# Tuning a minibinder against a bacterial HIT domain protein

The starting design was a 69-residue minibinder that rested one helix and one strand against its target, a bacterial HIT domain-containing protein. All structures and binding outcomes here were computed, not measured.

Target sequence: MDNCIFCKIVNKEIPGKIIYEDDICLAFLDLSQTTDGHTLLIPKKHFKNVLETENATLSHMIIVAKDLANKIVKKTGAKGCHILTNANEAAGQTVPHFHIHIIPRFNESDSISINFTDRSKETDLDEIAHKILS

Starting design: MRYVKYRARTKDGVELEVGYRREDGKYIVYAKIGDRKLELEAESESEAKYTVRYLLLNNYEVIEEVEEQ

Predicted structure:
């Protein structure tokens, strides 16, 4: 049995502000509330990240994430949202228990900034594609 | 050996102790309320810090922070 904080929340050993629960997964409010309604959706079984999660669980959870995101956006008055998951420390995963973030967005100036560097002049798409497909 | 401890108080006046320590290449996060004690494992210091923050909840007043090497 894994002894991580999210497993303890699933088992009700540690409280969470739970907004959805079924036999497979549970959703609770993230502490930071980076934007109002920032939610974590987690499987009840412990999987490290999306890359290691069983297909049946993934298939169910993405549908739950869609339904939750629609409800959260409507109820908070948000204009959109992110649905994202981080796999491993390089992507910023802090707790090694698979979780999907649902993050409402209200405008470009809210508390979230996402930056992507354009490296198109430094890269060769054919070489990258070949590496992935080989 | 790294050790961090917080003493905190809820709005209802209940005191608790939450912290983490390094042990055998991993981190042990704990919360202590009177005679009750909870321990969790964390694989990294960042996970341990997140877990401590979660256990403290946003309604707690932090009374003391102690860090030892």
């Amino acid at each position: 049995m894994d002894n991580c904080i999210f497993c303890k929340i699933v088992n009700k050993e540690i409280p969470g502000k739970i907004i959805y629960e079924d036999d497979i997964c549970l959703a609770f409010l993230d502490l930071s509330q980076t934007t109002d309604g920032h939610t974590l959706l987690i499987p009840k079984k412990h999987f490290k990240n999306v890359l290691e999660t069983e297909n049946a669980t993934l298939s169910h959870m993405i549908i739950v994430a869609k339904d939750l995101a629609n409800k959260i956006v409507k109820k908070t008055g948000a204009k959109g949202c992110h649905i994202l998951t981080n796999a491993n420390e390089a992507a910023g995963q802090t707790v090694p228990h698979f979780h999907i973030h649902i993050i409402p967005r209200f405008n470009e100036s809210d508390s979230i900034s996402i930056n992507f560097t354009d490296r198109s002049k430094e890269t060769d798409l054919d070489e990258i594609a070949h590496k992935i497909l080989s | 050996m790294r050790y961090v401890k917080y003493r905190a108080r809820t709005k209802d006046g209940v005191e608790l102790e939450v912290g983490y320590r390094r042990e055998d290449g991993k981190y042990i996060v704990y919360a202590k309320i009177g005679d009750r004690k909870l321990e969790l494992e964390a694989e990294s210091e960042s996970e341990a810090k997140y877990t401590v923050r979660y256990l403290l909840l946003n309604n707690y007043e932090v009374i003391e922070e102690v860090e030892e090497q």

The binder's fourth strand ran beside the target's N-terminal region. Its E39 and E41 made backbone hydrogen bonds to target N3, while its L40 lay against target I5, K8 and I14. On the binder's helix, E47 met the target's T94–P96 loop, and Y50 reached between that loop and target I5 and F6. Binder Y54 sat among target I5, I9, I14, F28 and L31 and hydrogen-bonded to the backbone of target P15.

A script made each candidate by swapping residues in the parent, meaning the best design up to that point. Swaps always name binder residues.

## 1. S46N/E47Y/R53W/Y54F

With the helix swaps S46N/E47Y/R53W/Y54F, the candidate was expected to be a weaker binder than the starting design. It could not be placed reliably on the target. Y54F removed the hydroxyl available to bond with target P15, while E47Y and R53W put large rings near the target's T94–P96 loop and L31. Either lost anchoring or crowding could have been responsible.

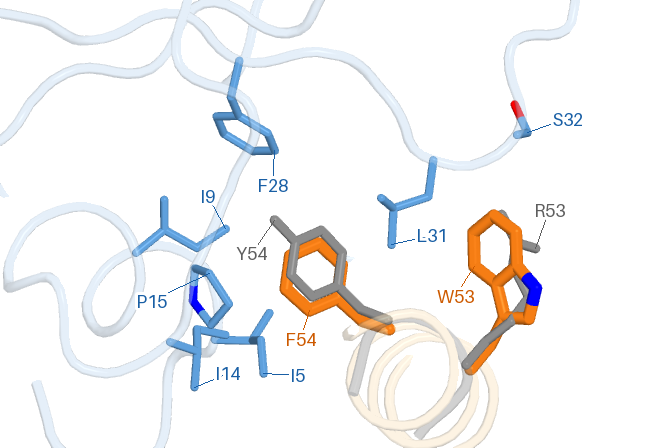
Y54F and R53W near target I5, I14, P15 and L31, with old side chains in gray, new ones in orange and target residues in blue. Dashes in these pictures mark polar contacts in a single prediction; the text goes by what most predictions agree on, which may be fewer bonds.

## 2. E47L

E47L alone, in the helix, gave a predicted weaker binder. The glutamate had rested against target T94, V95 and P96, a largely nonpolar surface that might seem to suit leucine. The candidate had no dependable bound arrangement, however, so there were no new contacts to explain the result.

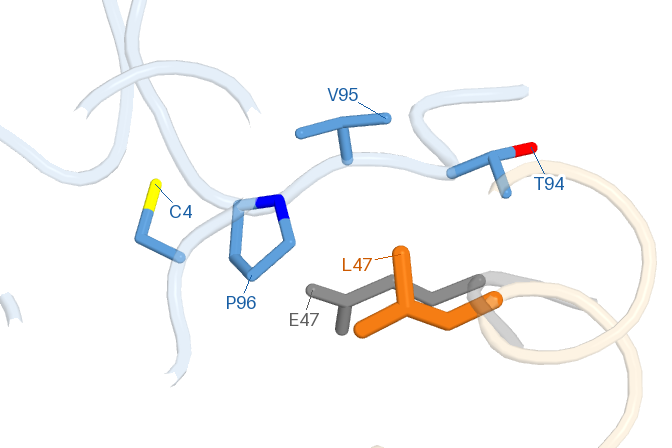
E47L beside target C4, T94, V95 and P96.

## 3. G19A

G19A, in the second strand, was expected to make a stronger binder, and this candidate became the parent. Neither residue kept contact with the target. Elsewhere, binder E41 settled against target N3, binder N58 gained a hydrogen bond to the backbone of target P15, and binder E47 lost touch with target T94. Alanine restricts the backbone more than glycine does, so it may have steadied the sheet and helped indirectly.

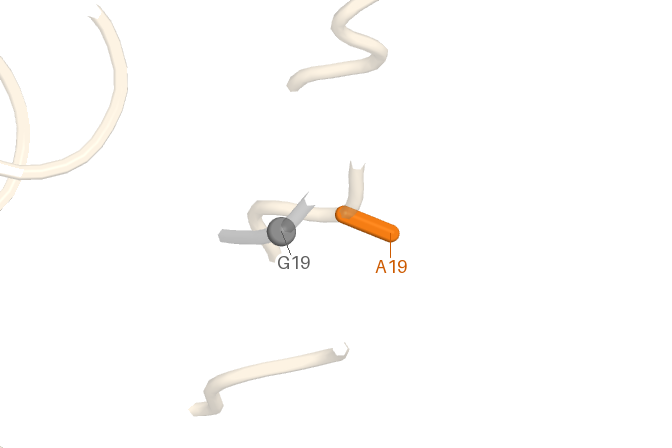
G19A, with no target residue close enough to be drawn.

## 4. E47L

E47L, now on the parent carrying A19, again produced an expected weaker binder. Leucine kept the contacts with target V95 and P96 and added T94. However, binder L40 and Y50 both left target I5, and binder E41 lost its backbone hydrogen bond to target N3. The strand gained other contacts with target N3 and K8, but the losses seem to have mattered more.

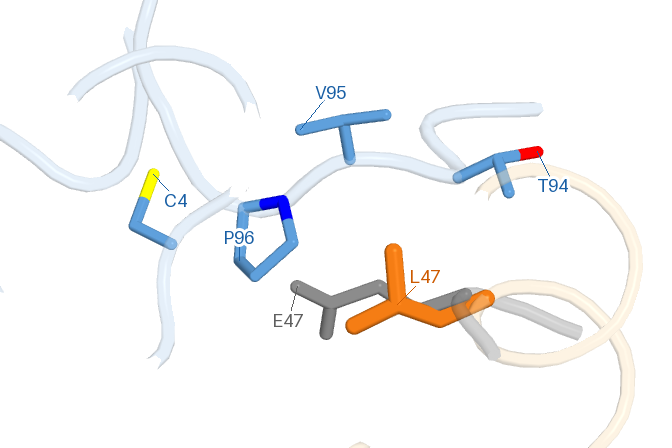
E47L with target C4 and the T94–P96 loop.

## 5. S46G/Y50R/Y54L/L57Q

The helix swaps S46G/Y50R/Y54L/L57Q were expected to yield a far weaker binder. No trustworthy complex emerged. In the parent, the two tyrosines had covered a hydrophobic patch including target I5, F6, I9 and I14. Arginine brought charge to that patch, leucine could not replace the side-chain hydrogen bond to target P15, and glycine tends to loosen helices. Any of these could have contributed.

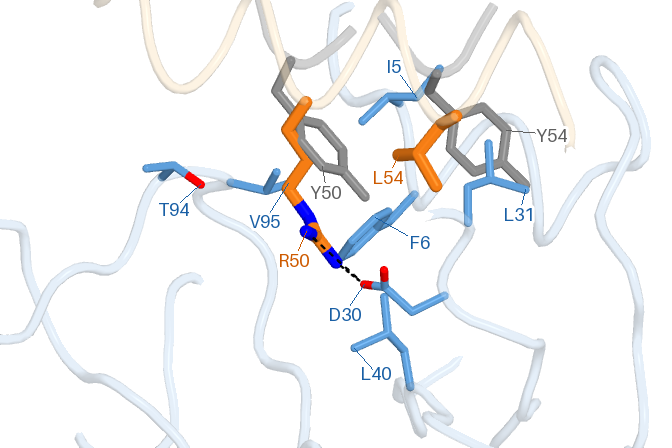
Y54L and Y50R near target I5, F6, L31, T94 and V95.

## 6. L40F/E41D/N58F

L40F/E41D/N58F gave a predicted stronger binder, and all three swaps were carried forward. On the fourth strand, F40 reached target I14 as well as I5 and K8, which the parent's leucine had touched. Binder D41 preserved the backbone hydrogen bond with target N3. In the loop after the helix, F58 exchanged a hydrogen bond to target P15 for packing against it, and binder E39 gained a backbone hydrogen bond to target K8.

Aromatic rings suit the nonpolar surfaces of isoleucine and proline, which may explain the gain, although no swap was tested alone.

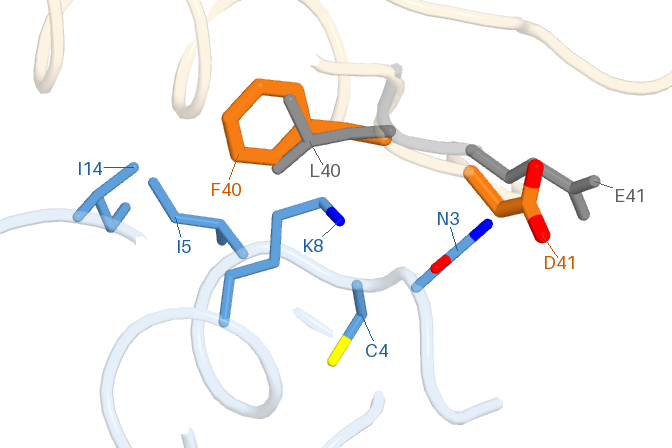
L40F and E41D beside target N3, I5, K8 and I14.

## 7. K26H/E39Q/Y50I

The candidate with K26H/E39Q/Y50I was expected to be a much weaker binder than its parent. Position 26, on the third strand, had no lasting target contact, and the backbone hydrogen bond from position 39 moved from target K8 to N3. Whereas binder Y50 had spanned target I5, F6, T94 and V95, isoleucine reached only T94.

Binder Y54 also shifted, meeting target F6 and F28 but losing I14 and the bond to P15. This suggests that the ring at 50 helped position its neighbor, though the other swaps may share the blame.

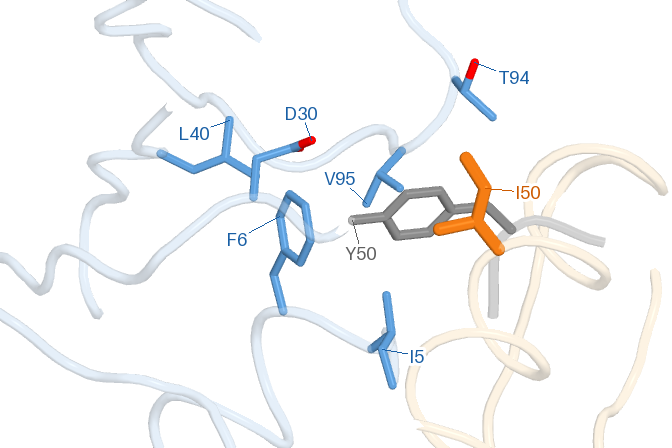
Y50I among target I5, F6, T94 and V95.

## 8. F40Y/D41N/Y54V

For F40Y/D41N/Y54V, the prediction was a far weaker binder. Its position on the target was uncertain. Valine is probably too short to fill the space that binder Y54 had occupied among target I5, I9, I14 and L31, and it has no hydroxyl to offer P15. The two strand swaps were chemically milder, but their effects could not be separated.

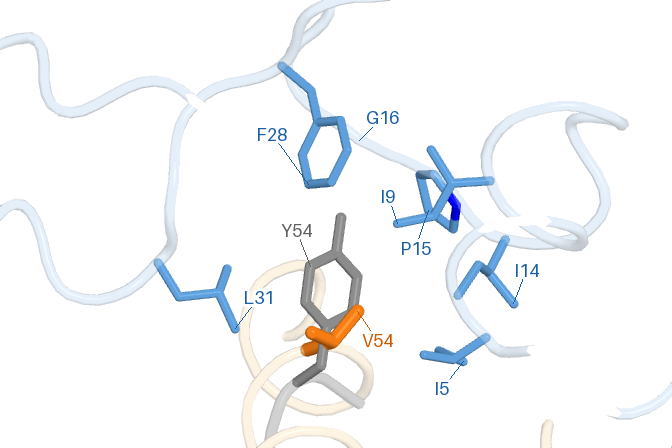
Y54V near target I5, I9, I14, P15 and L31.

## 9. D24G/S46R/L57S/E68R

D24G/S46R/L57S/E68R was expected to be a stronger binder and became the parent. On the helix, S46 had only grazed target T94, whereas arginine hydrogen-bonded to both T94 and the backbone of target G92. Position 57 still only brushed target L31, and positions 24 (a loop) and 68 (the fifth strand) made no steady contact. Arginine's long reach and hydrogen-bond donors offer the most visible explanation, but the gain belonged to the four swaps together.

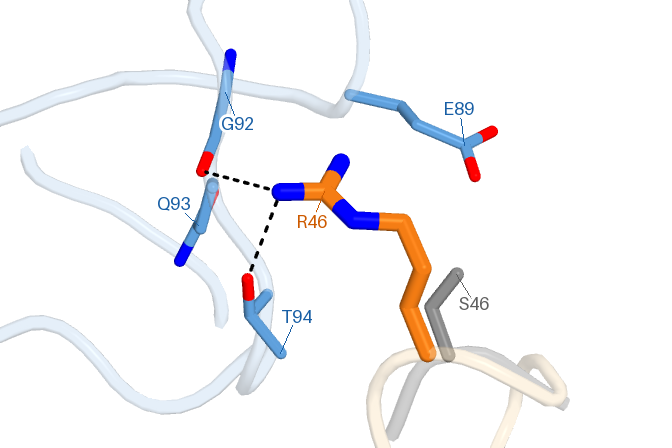
S46R beside target E89, G92, Q93 and T94.

## 10. E47K

Reversing a charge on the helix with E47K made a predicted far weaker binder. Lysine formed a salt bridge with target E89 and touched T94, but gave up V95 and P96. Binder R46 lost its hydrogen bond to target T94, and binder Y50 came away from target I5 and T94. The salt bridge, even with new contacts at target N3 and G16, apparently could not repay the disruption to its neighbors.

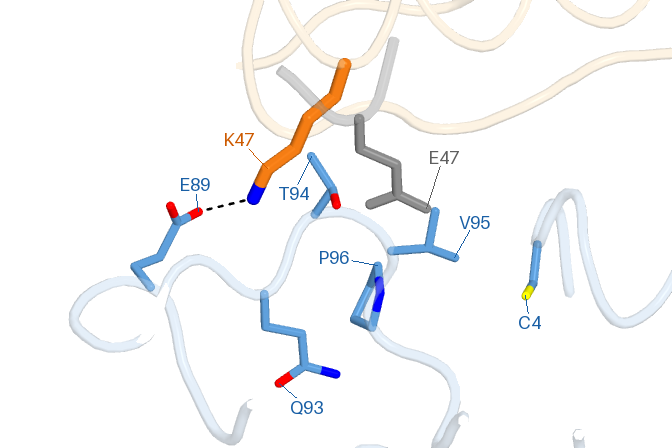
E47K near target E89, T94, V95 and P96.

## 11. E47L

On this parent, E47L was expected to give a stronger binder, and it was kept. Leucine lay against target T94 and V95, where glutamate had met V95 and P96. Binder R46 gained packing on target T94, and binder F58 on target G16, while binder E43 left target P96 and binder Y50 left target T94.

Unlike in candidate 4, the contacts with target I5 and the backbone bond to N3 survived. The swaps inherited from candidates 6 and 9 may have held the binder in place well enough for leucine's nonpolar contact to pay off. A swap's value can depend on the design around it.

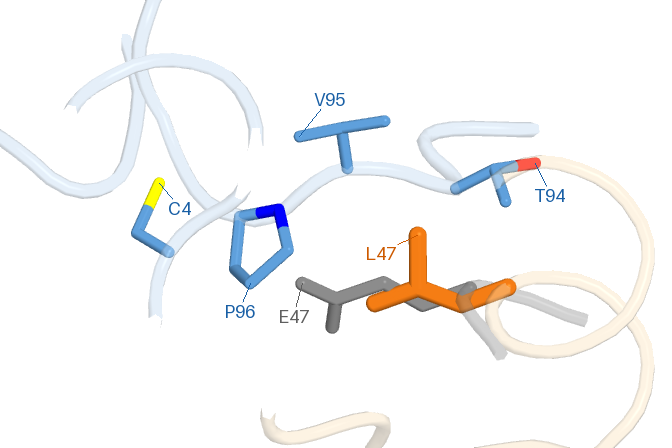
E47L alongside target C4, T94, V95 and P96.

## 12. F40M/D41F/L47Q/R53K

F40M/D41F/L47Q/R53K, spread across the fourth strand and helix, was expected to be a much weaker binder. Yet every swapped position kept its target partners, and Q47 even added target P96. The backbone bond from binder E39 moved from target K8 to N3, but the contacts did not explain so large a drop. Flexible methionine and polar glutamine may have fitted the same surfaces less well.

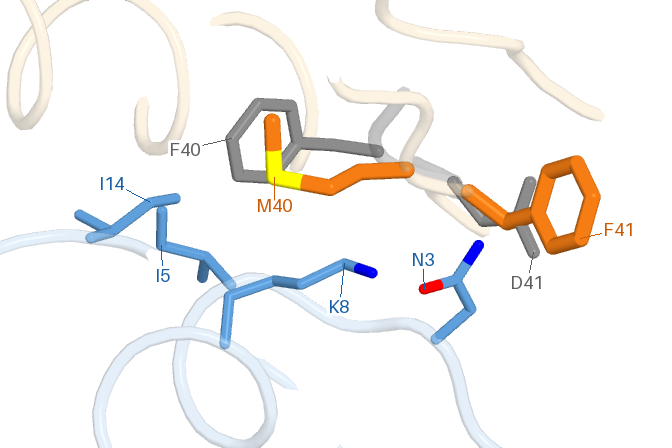
F40M and D41F beside target N3, I5, K8 and I14.

## 13. T51I

T51I, in the helix, left predicted binding about the same, so the parent stayed. Threonine and isoleucine both touched target I5, while binder Y50 lost its contact with target L31. The more hydrophobic side chain found no new partner, which may be why it brought no benefit.

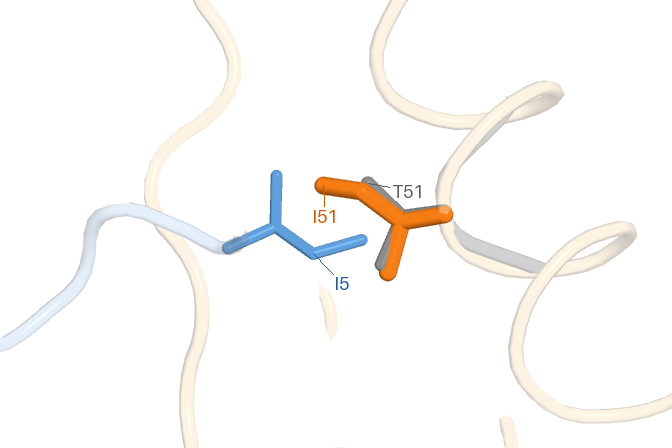
T51I next to target I5.

## 14. Y50M/R53E/Y54F

With Y50M/R53E/Y54F in the helix, a far weaker binder was expected. The modelling found no reliable placement. Methionine removed the ring that had covered target I5, F6, L31 and V95, glutamate reversed the charge beside target L31, and phenylalanine lacked the hydroxyl for target P15. As in candidate 1, Y54F came with other swaps, so the importance of that hydroxyl remained an inference.

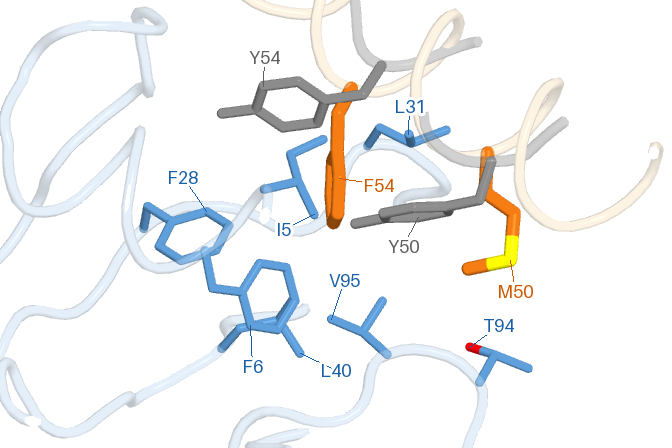
Y54F and Y50M among target I5, F6, F28, L31 and V95.

## 15. S44T

The loop swap S44T was expected to bind about as well as the parent and was not kept. Neither residue held a contact with the target, so the added methyl group probably had little to act on. Binder Y50 again lost target L31, with no evident cost.

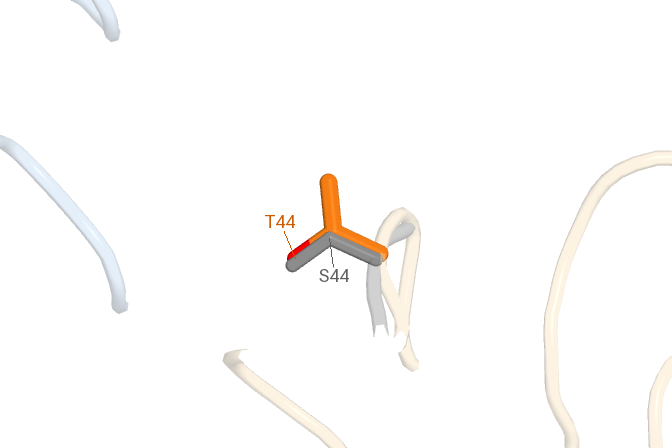
S44T, with no target residue near enough to show.

## 16. R2K

R2K made essentially no difference to expected binding, and the parent was retained. This position, in the binder's N-terminal loop, had no steady target contact before or after, and the swap preserved its positive charge.

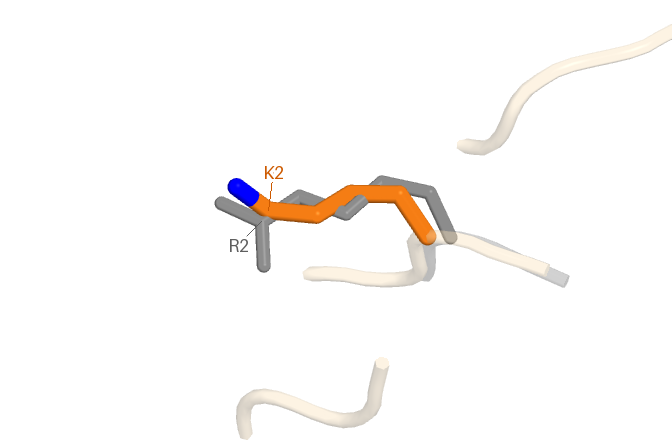
R2K, with no target residue within drawing range.

## The final design and what the target wants

The best design was candidate 11, expected to be a far stronger binder than the start. It carried G19A/D24G/L40F/E41D/S46R/E47L/L57S/N58F/E68R, and its interface was predicted with confidence.

Final design: MRYVKYRARTKDGVELEVAYRREGGKYIVYAKIGDRKLEFDAESERLAKYTVRYLLSFNYEVIEEVERQ

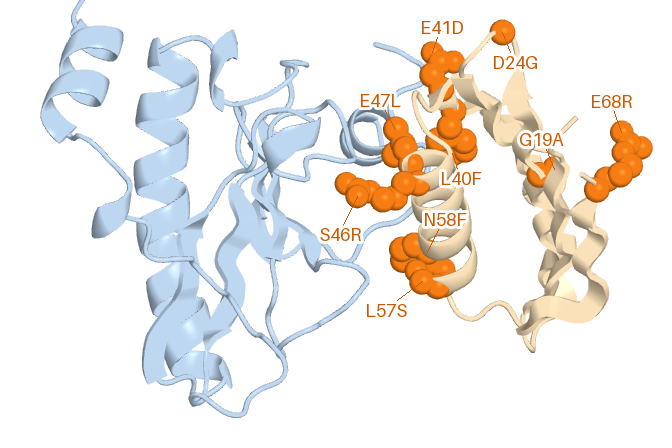
The whole final complex, with the target in pale blue, the binder in pale orange and side chains that differ from the start as orange spheres.

The predictions favor tyrosines at binder positions 50 and 54, covering the hydrophobic patch around target I5, F6, I9 and I14, with Y54 also bonding to the backbone of target P15. Every candidate that replaced either was expected to be weaker, though each carried other swaps too.

Around this core, they favor a strand that keeps its backbone bond from position 41 to target N3, phenylalanine at 40 against target I5, K8 and I14, and another at 58 against target P15 and G16. The target's T94 loop appears to suit a long hydrogen-bond donor, arginine, at 46. These side chains arrived in groups, so their individual value is uncertain. Leucine at 47 was favored only once those groups were present, while alanine at 19 helped from outside the interface.

The predictions argue against shrinking the central tyrosines, placing lysine at 47, or gaining a local contact at the expense of packing on target I5.